The target is a bacterial protein of the histidine phosphatase family, or possibly one domain of it. Its site combines a helical stretch with neighbouring loops and presents both hydrophobic and charged side chains. The binder is a 122-residue nanobody. All structures and binding effects described here are computed, not measured.

Target sequence: MKNIFCIRHGLAFHNIKAMEIGSDAYLMEECFDAPLVEKGIQQAKDLGNQWKGLNAIQIVFVSPLTRTLQTCQEIFQAHPGVKIIAHDQVKEYPQGLQICNKRREKLELEKQFPGIDFSGLDSESDEMWRDDRIEEIEELRERIEQFKTMLQELAETNIAIVSHSAYLNQFLYGTLGDESNPLKHCHPYQLEME

Starting nanobody: QVQLQESGGGLVQAGGSLRLSCAAAGRLSSGSRMGWFRQAPGKEREFVGTMLLSKGKPYYADSVKGRFIISRDNAKNTVYLQMNSLKPEDTAVYYCAALETSYNDGIIKLYWGQGTQVTVSS

The predicted pose of the binder on its target:
């Protein structure tokens, strides 16, 4: 029995921009790998301070986008020593075209986030994100299935995943979600998995 | 199922103007966008601008804002890119794109044209 806690990153700059101009924001260079805004940082700190189950988490997987890495650091600073592993398979959907979903190079991320283990990233550059194609839903389903299989093989039973709205909706509920009822930022949605 | 054909590329002197056209064959949903991307030699393809077909609202990259104008012929499935005050840095292959969106305003399908070369000489 695995207890999986899924956490959407805190409020980020691309979220603010999209409230202003809609989803075209995700194509604009200023939203490349967008960081948390001040409110998003506070949301992550609040979760770390208020989450009674925090210290029971044995391992954390985090999307290697700046907003999820920042969220993860702020939440888990109250649980020092927990193993935190970056993993490309939990990056936002869709990969490709939308610049906000392209990660930085591995070496750059290692320098910026030294407490996070990036050794599992397959390549220096983001090879999942492409400038001339967009990820199809079947590709998302496949990487979720692969990731769930890996989780089932772990010795750890209390696991956190810090990721994104569309990815986590598909992971939890088998749908991409609904704009009218989005996942809350920095809220631990629980999944029990055999 | 959507095919895009660009036209209007060519050679122009700096400060000049050029108008690109993109005709779409096939059906696009009412929530779809059409727009333009460009790729300079050795660079990634970059966003230029889009227009939501249902409302005609355009959005532009900062590098072209105020110089480029996206328009649509309401009677045709055709989108235009009017490029004014052209600079050598605007030299690129220009691609028309159609972005068919989901109910939640996400991109579901992407269609590319074959591209048209724009060359701006000094």
């Amino acid at each position: 029995m695995k207890n999986i806690f899924c956490i959407r990153h805190g409020l980020a700059f691309h979220n603010i921009k999209a409230m202003e101009i809609g989803s075209d924001a995700y194509l604009m260079e200023e939203c490349f790998d967008a960081p948390l805004v001040e409110k998003g940082i506070q949301q992550a700190k609040d979760l770390g301070n208020q989450w009674k189950g925090l210290n029971a988490i044995q391992i954390v997987f985090v999307s290697p986008l700046t907003r999820t890495l920042q969220t993860c650091q702020e939440i888990f600073q109250a649980h020092p020593g927990v193993k935190i592993i970056a993993h490309d398979q939990v990056k936002e959907y869709p990969q490709g075209l939308q610049i906000c979903n392209k990660r930085r190079e591995k070496l750059e991320l290692e320098k910026q986030f030294p407490g996070i283990d990036f050794s599992g990233l397959d390549s220096e550059s983001d090879e999942m994100w492409r400038d001339d194609r967009i990820e199809e839903i079947e590709e998302l389903r496949e990487r979720i299935e692969q990731f769930k299989t890996m989780l089932q093989e772990l010795a750890e039973t209390n696991i956190a995943i810090v990721s994104h709205s569309a990815y986590l909706n598909q992971f939890l509920y088998g749908t991409l979600g609904d704009e009218s009822n989005p996942l809350k930022h920095c809220h631990p949605y629980q999944l029990e998995m055999e | 199922q959507v095919q895009l054909q660009e036209s209007g590329g060519g050679l122009v002197q700096a400060g000049g103007s050029l108008r690109l056209s993109c005709a779409a064959a096939g059906r696009l949903s009412s929530g779809s966008r059409m727009g333009w991307f460009r790729q300079a030699p050795g660079k990634e393809r970059e966003f230029v601008g889009t227009m939501l077909l249902s409302k005609g609202k355009p959005y532009y990259a900062d590098s072209v804002k105020g110089r480029f104008i996206i328009s649509r012929d309401n009677a045709k499935n055709t989108v235009y890119l009017q490029m004014n005050s052209l600079k050598p840095e605007d030299t690129a292959v220009y691609y028309c794109a159609a972005l068919e969106t989901s109910y939640n305003d996400g991109i579901i399908k992407l269609y590319w044209g074959q591209g048209t070369q724009v060359t701006v000489s000094s």

Numbering is sequential along each chain and follows no antibody scheme. In the starting model, binder R33, T50 and Y59 converge on target D24, while framework residues F37, F47 and W112 together cover target L27, M28 and L97. CDR3 contributes I107 and L110. Each trial edits the incumbent, the best nanobody so far.

## Trial 1: L110→M

Predicted affinity for the L110→M variant drops sharply. In the incumbent, this CDR3 leucine rests against target L97, R133 and I134; with methionine, the binder cannot be placed reliably. The longer, more flexible side chain may fit this patch poorly despite being hydrophobic. Leucine stays.

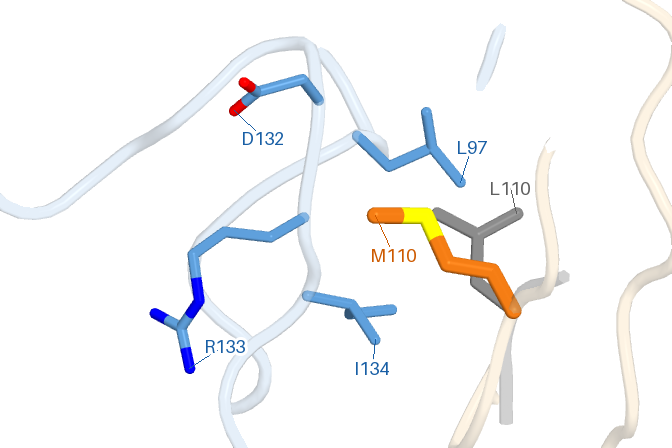
L110→M beside target L97, D132, R133 and I134, with the old side chain gray, the new one orange and target residues blue. Here and below, any dashes link polar atoms that lie close in one sampled model; a bond that most other predictions lack is treated as absent in the text.

## Trial 2: T50→G/I107→P

The modelled interface for T50→G/I107→P is far worse than the incumbent's. T50 in CDR2 hydrogen-bonds to target D24, and I107 lies against target Q98 and I134. The variant has no dependable pose and is dropped. Losing the hydroxyl, constraining CDR3 with proline, or both could be responsible.

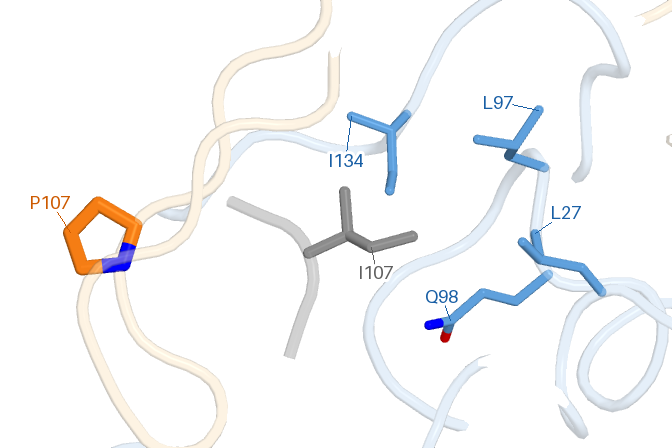
I107→P laid onto the earlier pose, with target L27, L97, Q98 and I134.

## Trial 3: T101→E

Given T101→E, the nanobody is expected to bind far better. Neither residue at this CDR3 position makes a steady target contact, so direct interactions do not explain the gain. The pose shifts, bringing binder L99 against target L97, binder I107 against target I137 and binder I108 against target I134. Glutamate may act through the loop's conformation, and it is carried forward.

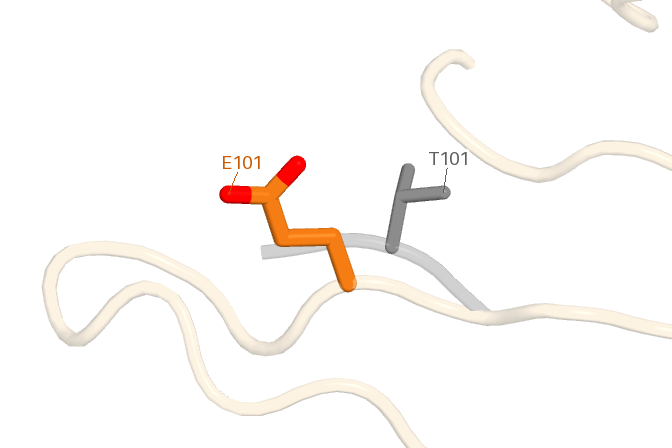
T101→E, with no target residue near enough to draw.

## Trial 4: I107→Y/I108→L

Variant I107→Y/I108→L behaves as a weaker binder in the prediction. CDR3 position 107 exchanges target I137 for Y93, while position 108 stays on target I134. The aromatic pairing may be a poor substitute for the aliphatic one, but the two edits' effects cannot be separated. Neither is kept.

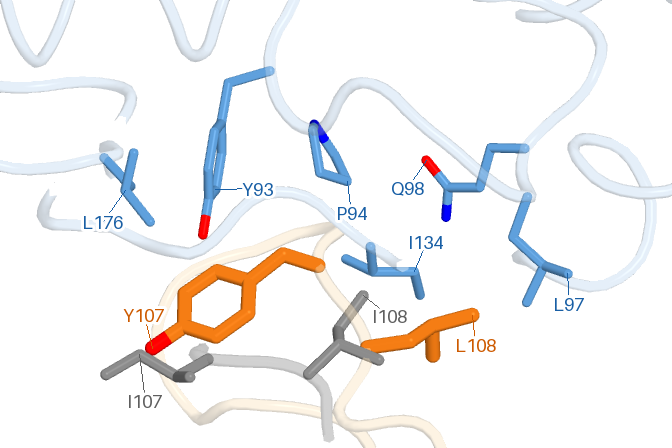
I107→Y/I108→L, with the old binder laid onto the new pose near target Y93, P94, L97, Q98 and I134.

## Trial 5: R33→Y/G106→D

Computed affinity for R33→Y/G106→D falls steeply. R33 in CDR1 forms a salt bridge with target D24 and a hydrogen bond to target S23, whereas G106 in CDR3 only grazes target L176. The variant finds no convincing pose and is discarded. Tyrosine cannot replace the positive charge, though the added aspartate may also contribute.

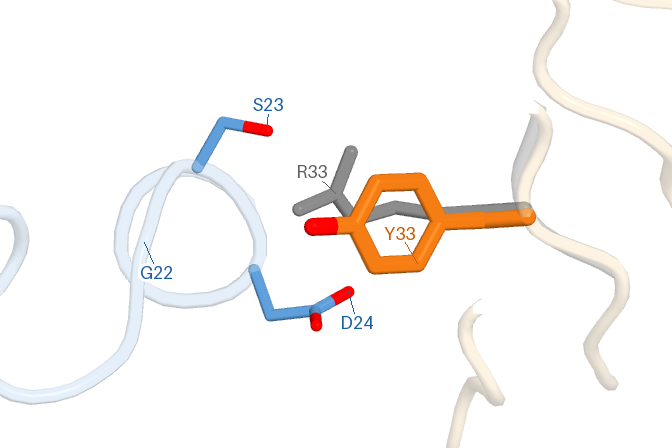
R33→Y laid onto the earlier pose, with target G22, S23 and D24.

## Trial 6: L52→R

The predicted interface for L52→R is about as good as the incumbent's. L52 in CDR2 has no consistent target contact, and arginine merely brushes target S23. Binder R33 loses its packing against target D24, with little net effect. Position 52 appears peripheral, and leucine is retained.

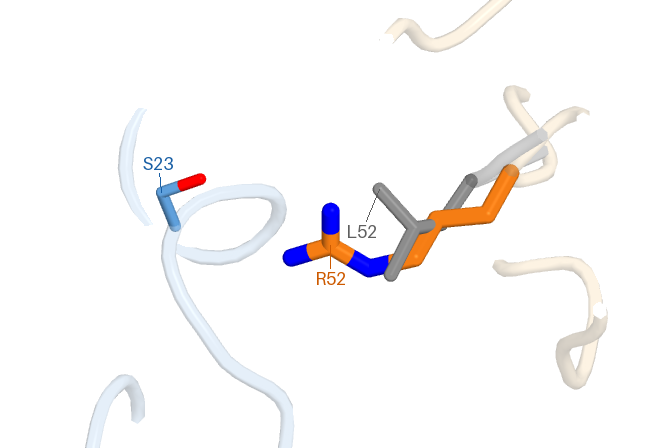
L52→R beside target S23.

## Trial 7: S32→A/D105→S

With S32→A/D105→S, the nanobody is predicted to bind better. CDR1 position 32 has no steady contact before or after. In CDR3, D105 only skims target L176, whereas serine sits against target Y93 and makes a backbone hydrogen bond to target Q98.

Binder E101 now hydrogen-bonds to target S23 in place of binder R33, and binder Y103 reaches target G177 and the D178 backbone. Binder L99 and I107 leave target L97 and I137, respectively. A small neutral residue may let CDR3 settle differently, although neither edit is tested alone. Both are carried forward.

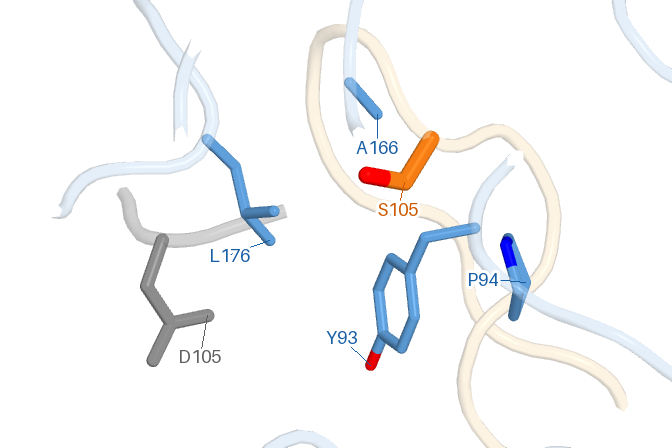
D105→S, with the old binder laid onto the new pose near target Y93, P94, A166 and L176.

## Trial 8: G106→N

Variant G106→N is modelled as a poorer binder. Glycine lightly touches target S23, Y26 and Q98, while asparagine presses against target P94. Binder R33 regains target S23 and binder I107 meets target I134, but CDR3 loses hydrogen bonds to target D178 and S165, along with the packing of its S105 on target Y93. A side chain here may disturb the loop, and glycine stays.

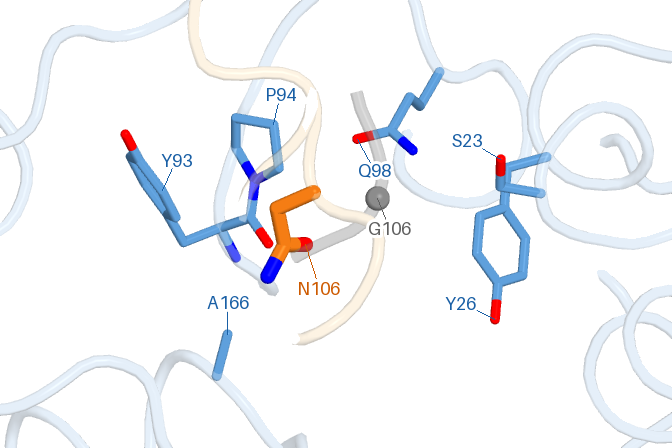
G106→N among target S23, Y26, Y93, P94, Q98 and A166.

## Trial 9: I108→L/L110→P

Predicted affinity for I108→L/L110→P goes up. I108 has only glancing contact with target Y93, P94 and I134; leucine instead nestles against target S23 and L27 and makes a backbone hydrogen bond to target Q98. Proline at 110 keeps target L97 and I134 but gives up R133.

Binder G106 gains a backbone hydrogen bond to target Q98, binder I107 settles on target Y93 and P94, and binder Y103 leaves target G177 and D178. Because I108→L was also part of an unfavorable pair, its new placement may depend on the surrounding loop, perhaps stiffened by proline. Both edits enter the incumbent.

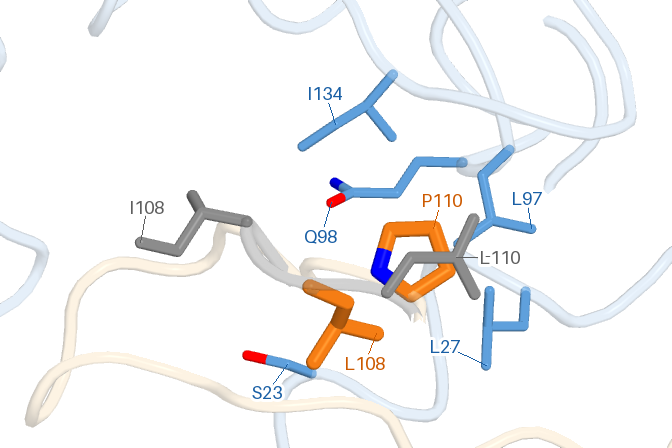
I108→L/L110→P, with the old binder laid onto the new pose near target S23, L27, L97, Q98 and I134.

## Trial 10: R33→A/Y59→R

The computed interface for R33→A/Y59→R is much worse than the incumbent's. The edits remove the R33 salt bridge to target D24 and the CDR2 aromatic ring lying on target I21 and D24. No reliable pose remains, suggesting that arginine at 59 cannot stand in for arginine at 33. The pair is rejected.

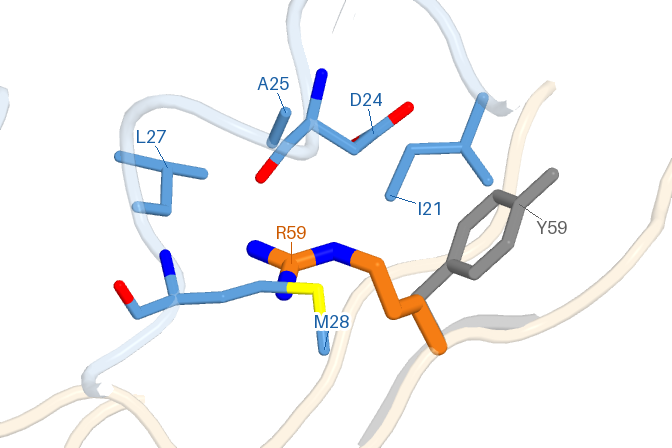
Y59→R laid onto the earlier pose, with target I21, D24, A25, L27 and M28.

## Trial 11: R33→A

Given R33→A alone, the nanobody is expected to bind far worse. Alanine has neither the reach nor the charge to pair with target D24, and the pose becomes uncertain even with binder Y59 intact. This isolates the importance of R33, most plausibly through its salt bridge. Arginine stays.

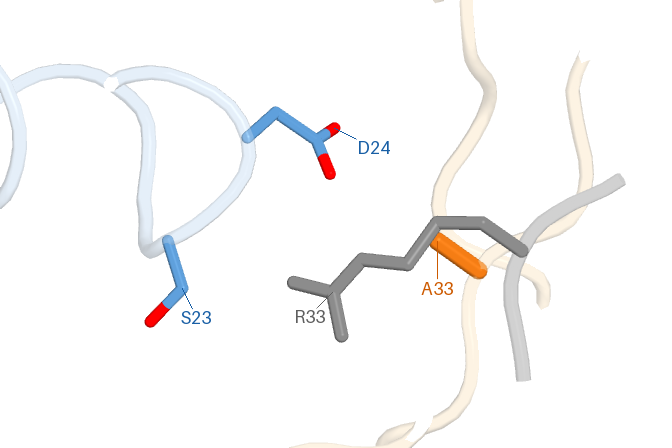
R33→A beside target S23 and D24.

## Trial 12: I107→M/L108→N

Variant I107→M/L108→N behaves as a severely compromised binder in the model. Position 107 leaves target Y93 and P94 for S23, D24 and L27 and makes a backbone hydrogen bond to target Q98, largely taking over the role of binder L108. Asparagine at 108 only grazes target Y93 and I134.

Binder Y103 recovers target G177 and D178, but binder G106 loses its bond to target Q98. The loop appears to slip, leaving one hydrophobic anchor where there were two. The incumbent stands.

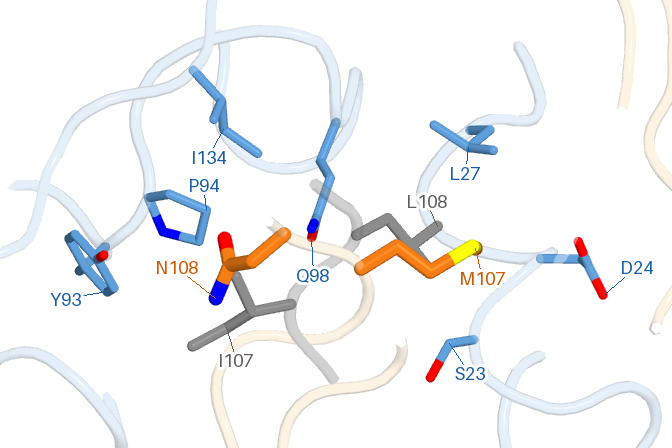
I107→M/L108→N among target S23, D24, L27, Y93, P94, Q98 and I134.

## Trial 13: N104→Y/L108→D

Modelled affinity for N104→Y/L108→D declines greatly. N104 in CDR3 lies against target E179, with a hydrogen bond between their backbones; tyrosine moves to target L176 and G177. Aspartate at 108 abandons target S23 and L27 and scarcely reaches I134, and binder positions 106 and 108 both lose their bonds to target Q98. A charge probably suits the leucine's niche poorly, though tyrosine may share the blame. Neither edit is kept.

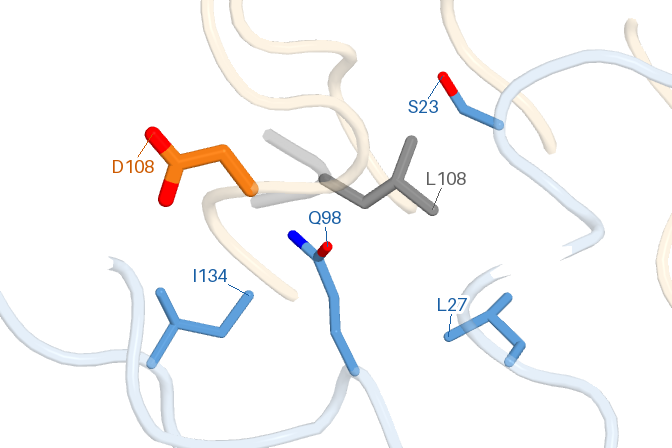
L108→D with target S23, L27, Q98 and I134.

## Trial 14: Y59→W/L108→R

The predicted interface for Y59→W/L108→R is far poorer than the incumbent's. Tryptophan preserves the contacts with target I21 and D24 and adds M28. Arginine makes only marginal contact with target S23, L97 and I134, and both backbone bonds to target Q98 again disappear. This points to the loss of L108 as the likelier cause, without isolating it. The pair is dropped.

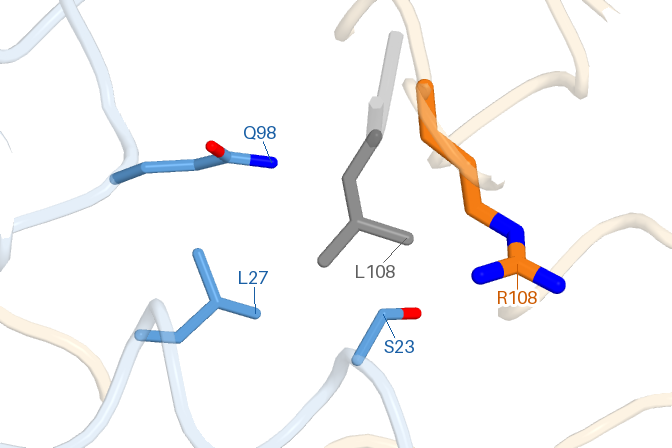
L108→R with target S23, L27 and Q98.

## Trial 15: E101→T

With the reversion E101→T, the nanobody is predicted to bind much worse. Glutamate hydrogen-bonds to target S23, whereas threonine rests against target S23 and Y26 in a different pose. Since glutamate was favored before that hydrogen bond appeared, its value may lie partly in positioning CDR3. It is retained.

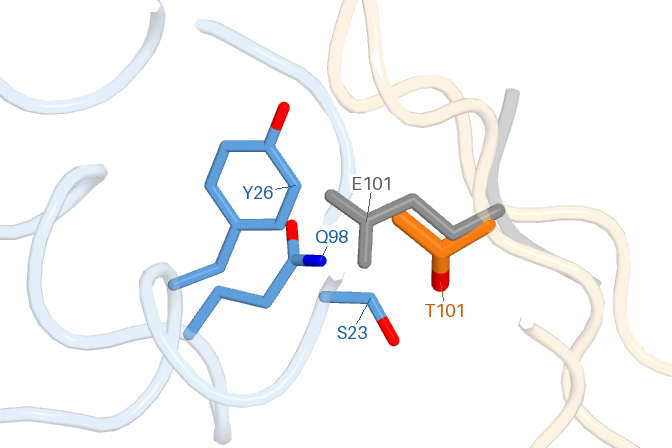
E101→T, with the old binder laid onto the new pose near target S23, Y26 and Q98.

## Trial 16: S105→E/G106→D

Variant S105→E/G106→D is computed to be a weaker binder. S105 by now only brushes target E179, while glutamate makes a backbone hydrogen bond to target S23. Aspartate at 106 keeps the backbone bond to target Q98 and adds a hydrogen bond to target Y26, but sits near the like charge of target E179. Binder F47 also loses target M28. Repulsion or the loss of glycine's flexibility may outweigh the new bonds, and the edits are not adopted.

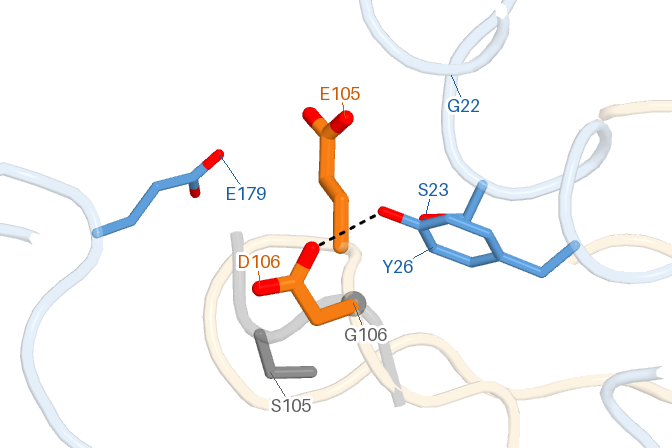
S105→E/G106→D with target G22, S23, Y26 and E179.

## What the target favors

The best design is the incumbent from trial 9, carrying S32→A/T101→E/D105→S/I108→L/L110→P. It is predicted to bind far better than the start, with a confidently modelled interface.

Final nanobody: QVQLQESGGGLVQAGGSLRLSCAAAGRLSSGARMGWFRQAPGKEREFVGTMLLSKGKPYYADSVKGRFIISRDNAKNTVYLQMNSLKPEDTAVYYCAALEESYNSGILKPYWGQGTQVTVSS

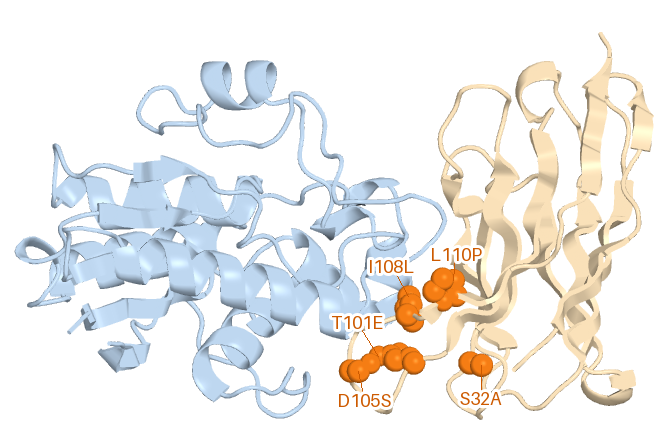
The final complex, with the target pale blue, the binder pale orange and side chains that differ from the start as orange spheres.

The predictions favor arginine at binder position 33, paired with target D24 and flanked by binder T50 and Y59. Framework aromatics F37, F47 and W112 cover target L27, M28 and L97, while binder E44 and R45 engage target K102 and D131, respectively. These framework positions are never edited, so their importance is inferred from contacts alone.

In CDR3, the predictions favor glutamate at 101 and hydrophobic side chains at 107 and 108: isoleucine on target Y93 and P94, and leucine on target S23 and L27. Proline at 110 sits on target L97 and I134. Small neutral residues at 105 and 106 seem to suit a loop whose backbone bonds to target Q98 from positions 106 and 108, and to target E179 from position 104.

The clearest predicted penalties come from removing R33, reverting E101, placing methionine at 110 and putting asparagine in place of G106. Polar or charged residues at 108 also look best avoided, although that evidence comes from paired edits. Overall, the models favor preserving the salt bridge to target D24 and the seating of CDR3 over adding contacts that disturb them.